The target is a putative PhlF, a TetR-family transcriptional repressor of 2,4-DAPG biosynthesis from Actinomycetes.

Target sequence: MDAGTADDPGPERPRRGRRRSEGSRDAILQAAAELVIEHGYAAVSIEKIAQRAGVGKQTIYRWWPSKGDVLMEALARKADVHITLPDEGSWAADLRHLLDDSFALAREPQLGELLRALMVEAQLDPAFGTRFRAEFLERRRAALATLVERARQRGDLPAALTAGFAADVVFGVLWYRLLAIPQPFDHHLTEHLVALLTAGA

Starting minibinder sequence: MDVDDMHAAYKQVASQVVPEDHAEVIALFKEQVGDYDDFLEDNPGASQEEQDAETLEAIGKLRALKVELLARRAAQ

Here is the predicted structure of the unmutated complex.
Amino acid sequence: MDAGTADDPGPERPRRGRRRSEGSRDAILQAAAELVIEHGYAAVSIEKIAQRAGVGKQTIYRWWPSKGDVLMEALARKADVHITLPDEGSWAADLRHLLDDSFALAREPQLGELLRALMVEAQLDPAFGTRFRAEFLERRRAALATLVERARQRGDLPAALTAGFAADVVFGVLWYRLLAIPQPFDHHLTEHLVALLTAGA
Amino acid sequence: MDVDDMHAAYKQVASQVVPEDHAEVIALFKEQVGDYDDFLEDNPGASQEEQDAETLEAIGKLRALKVELLARRAAQ
Repeated sequence: MDAGTADDPGPERPRRGRRRSEGSRDAILQAAAELVIEHGYAAVSIEKIAQRAGVGKQTIYRWWPSKGDVLMEALARKADVHITLPDEGSWAADLRHLLDDSFALAREPQLGELLRALMVEAQLDPAFGTRFRAEFLERRRAALATLVERARQRGDLPAALTAGFAADVVFGVLWYRLLAIPQPFDHHLTEHLVALLTAGA
Repeated sequence: MDVDDMHAAYKQVASQVVPEDHAEVIALFKEQVGDYDDFLEDNPGASQEEQDAETLEAIGKLRALKVELLARRAAQ
């Protein structure tokens, strides 16, 4: 019998990927996160993610054009859960809370490695770099900008401080310590940044 | 030939077009991967030659989109 039969019984069914999309997507992201924690960024590959998640490589490429995109989304989901947007009634308290959450995430050795690796990849692959900036970096800056605007409305923001400059200082220090001169993301860093960014309030 | 060859073609195309066009290239790549996935599921006994024909068709579409995008930018 010819596999190219013209006998199509009934209406076309949706693609199988659409019917199972959220389950496979979540399994892939969980597999990627587990592999990074277990083995570090360099050891993670699309093939290993596919094997761990029980899917074919084409199933991953259906959603993500690269390993970096998978890991960026896995990292972003962890950051969204772990770093909540505080509203504690003052600029200093909100800033301290956001810094403490962000630095706790960066202190995890394999996640710090992942942050560094994704930034390096963003510099080497312009297409990924555009997505990394828009989908991860700008979202982190936007969260801080929300706190700055709340402080401006309350009146406890230093007069010269802008959302853009606060973000440049906070994320500039974070990325400098991840990429250039490694130093701990500890309570001393948090308190120094809070002191600097609350001066003159 | 398989999805890895399609991915390599996608990366080559993405490297040769402006960032503003990347979303369109990504969308086509994902569509072609989905079509390939459907082909494999619907044809579990497909020969290597049949699989290669599918991947070559997908690669051809990606390269044709590159040509179209470059021409579009040159006309601006």

Every complex described here is a computed model, so each binding outcome is a prediction rather than a measurement.

## Trial 1: position 56

The first replacement is glutamate in place of the binder's Leu56, a helix 3 residue with no lasting contact with the target. It is expected to make little difference, and the starting design remains the baseline. The glutamate finds no partner either, probably because it lies away from the interface.

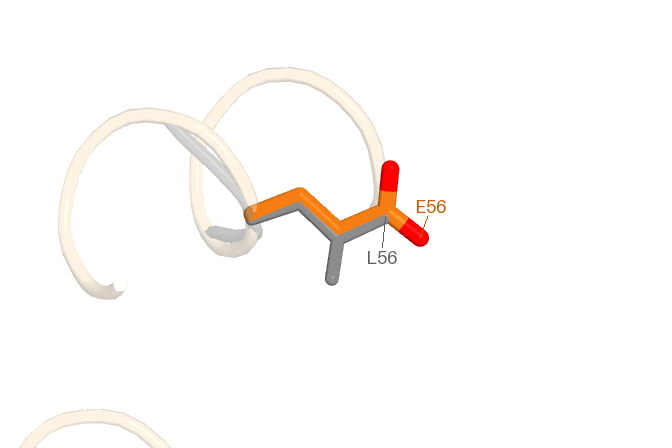
Glutamate (orange) in place of Leu56 (gray), with the old binder laid onto the new pose and no target residue (blue in these close-ups) near enough to draw. Here and below, any dashes link polar atoms that lie close in one sampled model; only those that persist from model to model count as bonds in the text.

## Trial 2: position 29

Glutamate goes in place of Phe29, whose ring extends from binder helix 2 to the target's Tyr61 and Pro65. This is expected to hurt badly, so the baseline stands. The variant has no reliably modelled binding position. Burying a carboxylate against those largely nonpolar rings is probably costly.

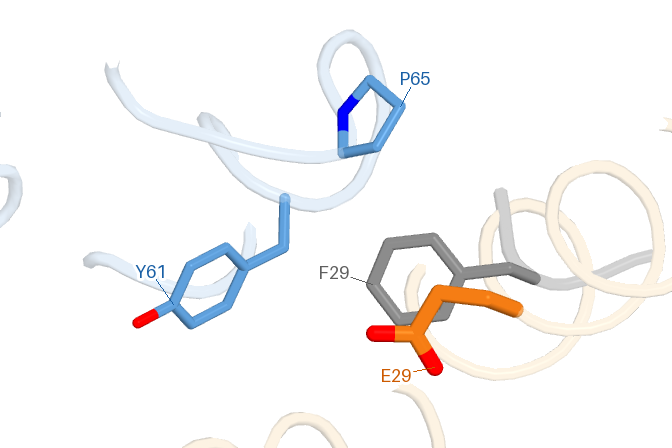
Glutamate in place of Phe29, with the target's Tyr61 and Pro65.

## Trial 3: position 7

In binder helix 1, His7 rests against the target's Tyr61 and hydrogen-bonds to its Pro65 backbone. Arginine in place of His7 is expected to be neutral and is not kept. Arginine preserves both interactions and reaches the target's Ser66. Elsewhere, binder Asp37 gains links to target Arg20 and Thr59, and binder Glu41 meets that same arginine. The added contacts bring no clear predicted benefit.

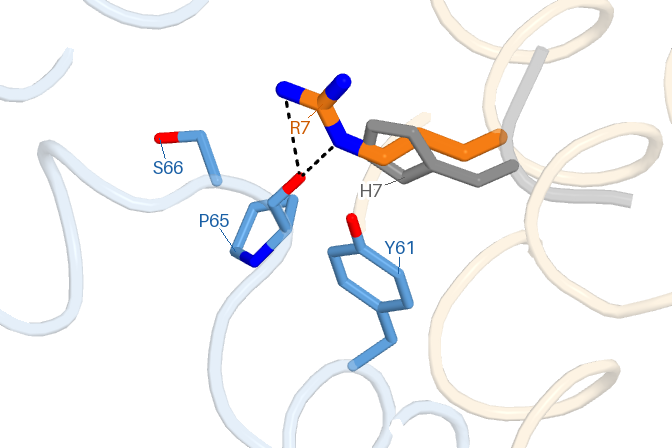
Arginine in place of His7, with the target's Tyr61, Pro65 and Ser66.

## Trial 4: position 10

This trial puts histidine in place of Tyr10, a helix 1 residue lying against the target's Pro65. The replacement is expected to hurt, and tyrosine stays. Histidine still touches the proline, but binder Phe29 no longer does, while binder Asp4 gains a hydrogen bond to target Tyr61. A smaller, more polar ring may support the packing around the proline less well.

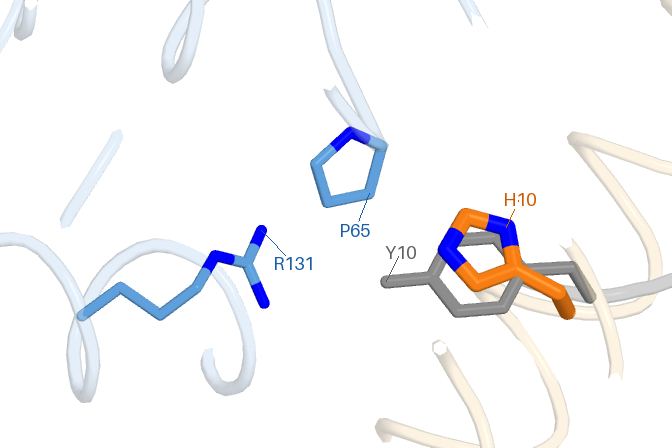
Histidine in place of Tyr10, with the target's Pro65 and Arg131.

## Trial 5: position 41

Glu41, in binder helix 2, has no consistent partner on the target. With aspartate in place of Glu41, no real change is expected, and the baseline holds. Aspartate forms a salt bridge with the target's Arg20, but such a pair may be worth little if exposed to water.

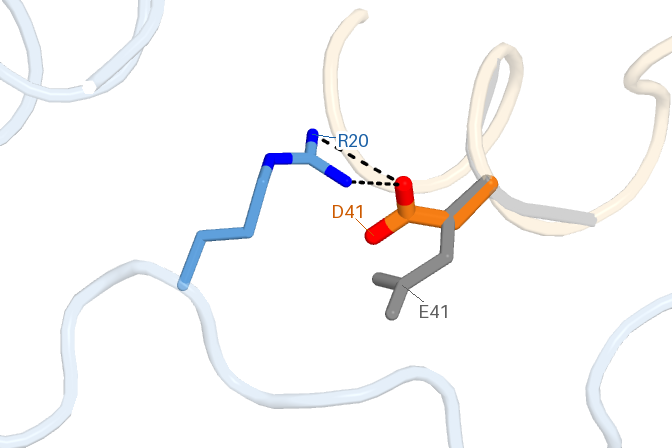
Aspartate in place of Glu41, with the target's Arg20 and the old binder laid onto the new pose.

## Trial 6: position 3

Next comes tyrosine in place of Val3, which sits in helix 1 against the target's Lys57, Gln58 and Tyr61. It is expected to hurt and is dropped. The binder's placement becomes uncertain, possibly because a space that suits valine cannot take a large ring.

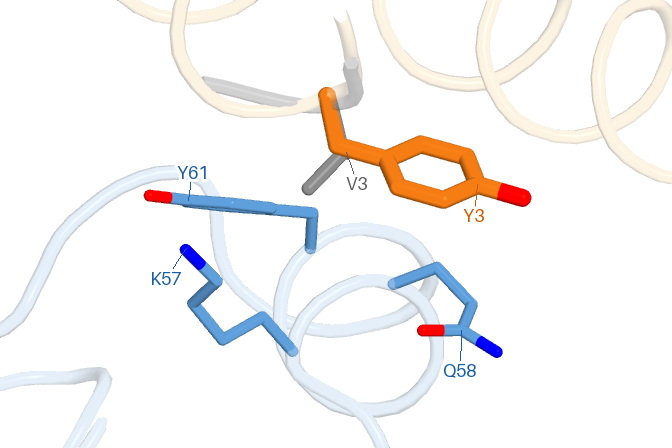
Tyrosine in place of Val3, with the target's Lys57, Gln58 and Tyr61.

## Trial 7: position 37

On binder helix 2, Asp37 touches and hydrogen-bonds to the target's Gln58 and forms a salt bridge with its Arg62. Arginine in place of Asp37 is expected to hurt, so aspartate remains. The new side chain lies along target Gln58, Thr59 and Arg62, hydrogen-bonding to the threonine. Trading attraction to Arg62 for repulsion likely outweighs those contacts.

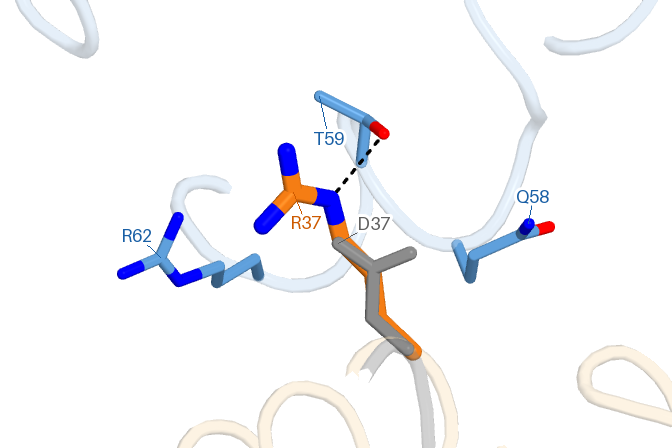
Arginine in place of Asp37, with the target's Gln58, Thr59 and Arg62.

## Trial 8: position 31

Aspartate goes in place of Glu31, a helix 2 residue that only grazes the target's Arg15. It is expected neither to help nor to hurt, leaving the baseline unchanged. The shorter acid holds no regular contact, suggesting that the original touch matters little.

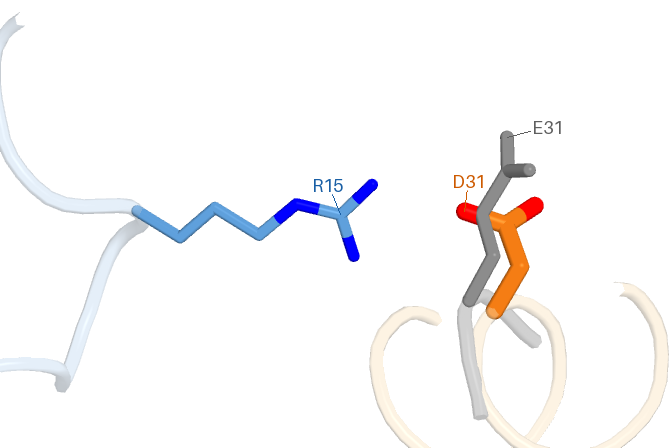
Aspartate in place of Glu31, with the target's Arg15.

## Trial 9: position 29

Leucine in place of Phe29 exchanges the ring lying on the target's Tyr61 and Pro65 for a branched hydrocarbon. The expected effect is to hurt binding, and phenylalanine stays. No dependable arrangement of the complex emerges. Leucine costs less than glutamate does, which suggests that nonpolar character counts, but so does the ring's size or flatness.

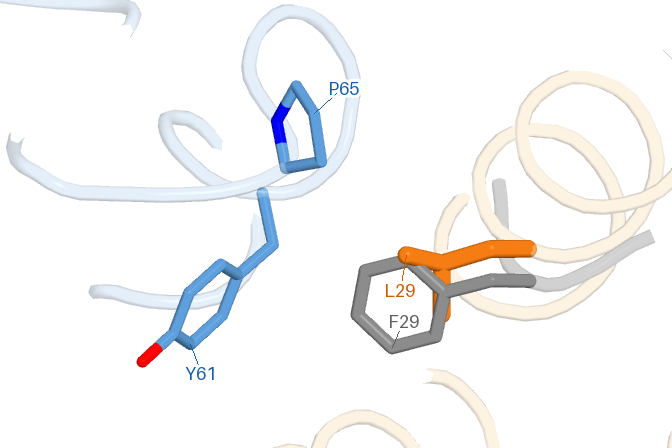
Leucine in place of Phe29, with the target's Tyr61 and Pro65.

## Trial 10: position 22

The replacement here is tyrosine in place of His22, a helix 2 residue touching the target's Ala127. It is expected to help, and the variant becomes the baseline. Tyrosine keeps that contact and extends to the target's Pro126 and Thr130. The larger side chain probably covers this stretch of target helix more fully.

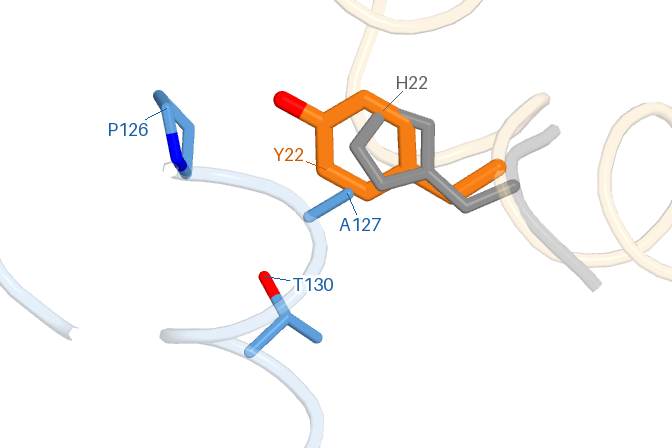
Tyrosine in place of His22, with the target's Pro126, Ala127 and Thr130.

## Trial 11: position 30

Lys30 of binder helix 2 runs along the target's Arg62, Trp63 and Pro65 and hydrogen-bonds to the tryptophan's backbone. Glutamate in place of Lys30 is expected to hurt severely and is set aside. The complex cannot be modelled with confidence. Glutamate offers less hydrocarbon for packing, and its negative charge probably sits poorly near a backbone carbonyl.

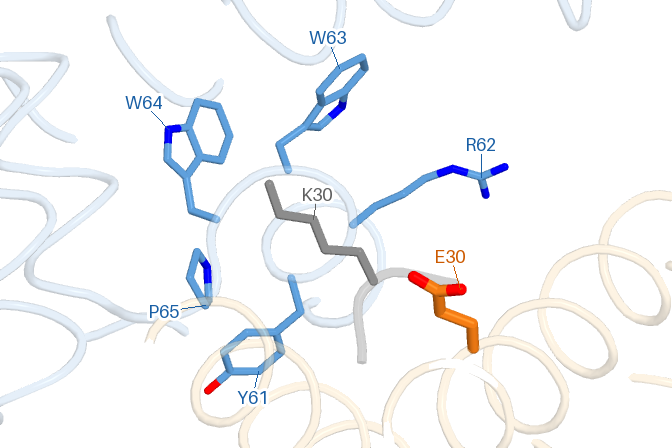
Glutamate in place of Lys30, laid onto the earlier design's pose, with the target's Tyr61 through Pro65.

## Trial 12: position 26

Alanine in place of Ile26 trims a helix 2 side chain that contacts the target's Pro65 and Arg131. This is expected to help, and it joins Tyr22 in the binder's baseline. Alanine only brushes the proline, and binder Lys30 loses its hydrogen bond to target Trp63. These losses do not explain the gain, though relief of crowding is possible.

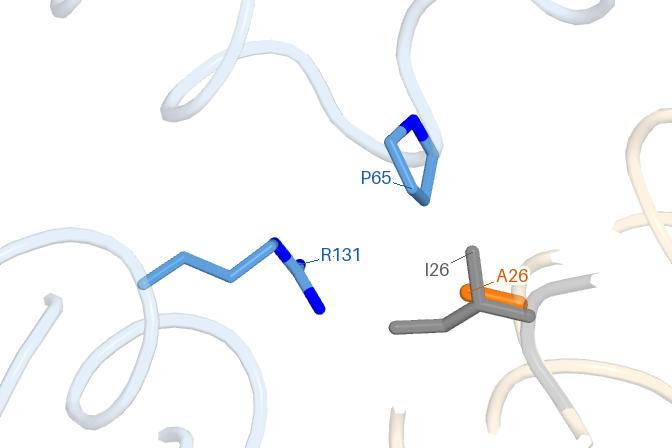
Alanine in place of Ile26, with the target's Pro65 and Arg131.

## Trial 13: position 34

Gly34, in binder helix 2, makes only glancing contact with the target's Arg15 and Arg62. Tyrosine in place of Gly34 is expected to hurt greatly, so glycine is retained. The ring presses against target Arg62, which loses its salt bridge to binder Asp38, while binder Asp4 adds packing on target Lys57. The added bulk likely disturbs the charge pairing around Arg62.

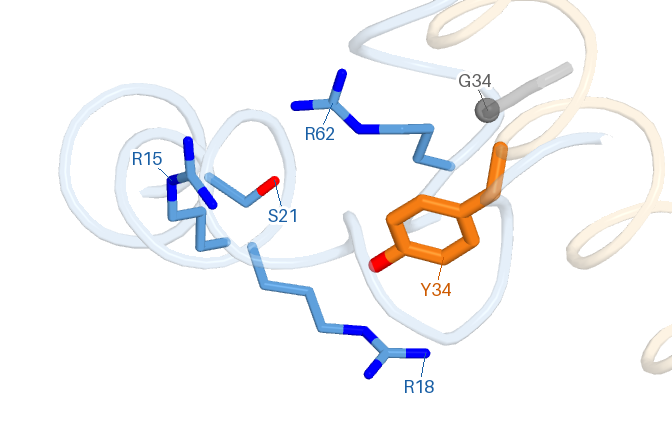
Tyrosine in place of Gly34, with the target's Arg15, Arg18, Ser21 and Arg62.

## Trial 14: position 33

This trial sets alanine in place of Val33, where helix 2 meets the target's Gln58, Tyr61 and Arg62. It is expected to help greatly and enters the baseline. Alanine touches only Tyr61 of these, but binder Tyr36 now rests on target Gln58, and binder Asp37 gains packing and a hydrogen bond with target Thr59. The smaller side chain may let the helix settle closer so that its neighbours engage.

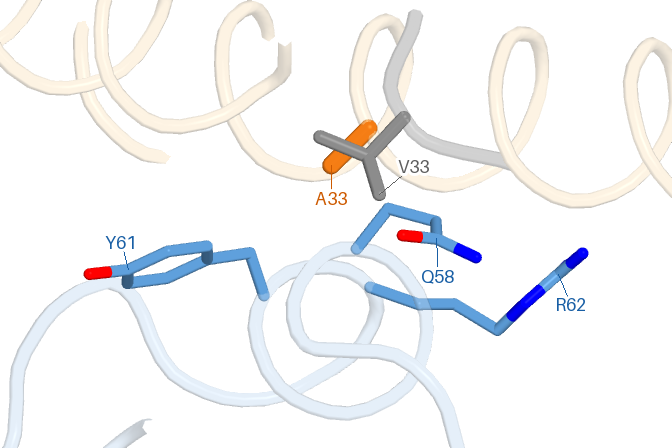
Alanine in place of Val33, with the target's Gln58, Tyr61 and Arg62.

## Trial 15: position 4

Early in binder helix 1, Asp4 forms a salt bridge with the target's Lys57. Proline in place of Asp4 is expected to hurt a great deal and is not carried forward. The model leaves the binder's position unresolved. Proline removes the charge and may distort the helix, and this trial cannot separate those effects.

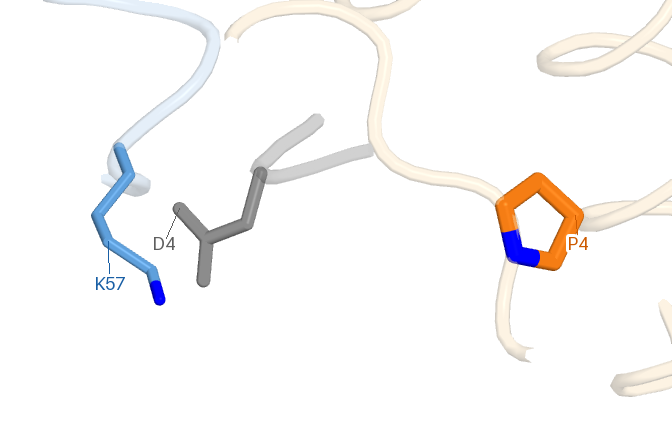
Proline in place of Asp4, laid onto the earlier design's pose, with the target's Lys57.

## Trial 16: position 55

Valine goes in place of Thr55, a helix 3 residue without a stable target contact. Binding is expected to stay much the same, and threonine is kept. Valine also stays clear of the target, and its similar shape probably disturbs little.

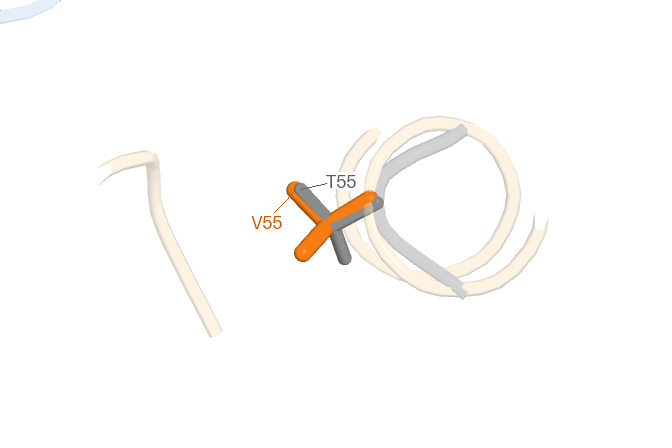
Valine in place of Thr55, with no target residue near enough to draw.

## Trial 17: position 10

Phenylalanine in place of Tyr10 removes the hydroxyl from the helix 1 ring that meets the target's Pro65. It is expected to hurt, and the baseline stands. The proline contact survives, but binder Tyr22 leaves target Pro126 and Thr130 to touch and hydrogen-bond with target Arg131. Since histidine also falls short here, the hydroxyl may help position the binder, although no target partner for it is evident.

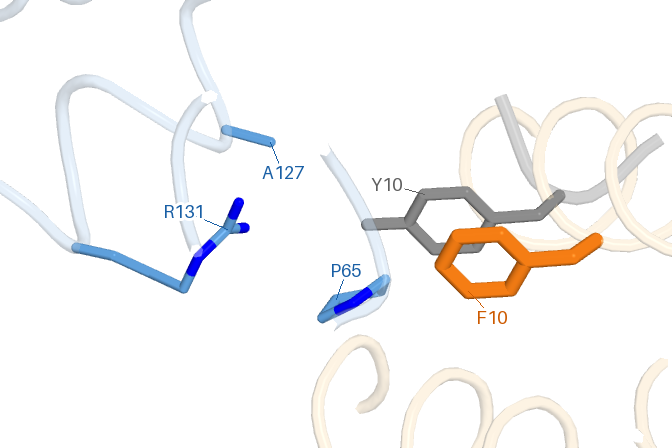
Phenylalanine in place of Tyr10, with the target's Pro65, Ala127 and Arg131.

## The resulting design

The best design overall carries tyrosine in place of His22, alanine in place of Ile26 and alanine in place of Val33. Together they are expected to help greatly relative to the start, and the interface is modelled with confidence.

Final sequence: MDVDDMHAAYKQVASQVVPEDYAEVAALFKEQAGDYDDFLEDNPGASQEEQDAETLEAIGKLRALKVELLARRAAQ

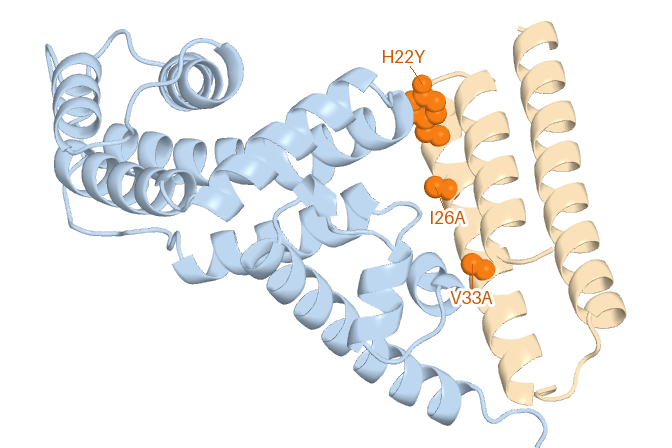
The whole final complex, with the target pale blue, the binder pale orange and the side chains that differ from the start as orange spheres.

## What this target wants

The predictions favor a binder whose first two helices cover the target from Lys57 to Pro65. On binder helix 1, that means a compact Val3, Asp4 paired with the target's Lys57, and Tyr10 against its Pro65. Binder position 7 accepts histidine or arginine.

On binder helix 2, they favor an aromatic Phe29 against the target's Tyr61 and Pro65, a long, positive Lys30 beside its Trp63, and Tyr22 reaching its Pro126, Ala127 and Thr130. Small residues are preferred at binder positions 26, 33 and 34. Farther along, the binder's acidic Asp37 and Asp38 pair with target Arg62.

The predictions argue against bulky rings at binder positions 3 and 34, negative charge at 29 and 30, positive charge at 37, and proline at 4. The replacements tried at 31, 41, 55 and 56 matter little. Fit appears to count for more than added contact, since a new salt bridge can leave predicted binding unchanged while a trimmed side chain can improve it.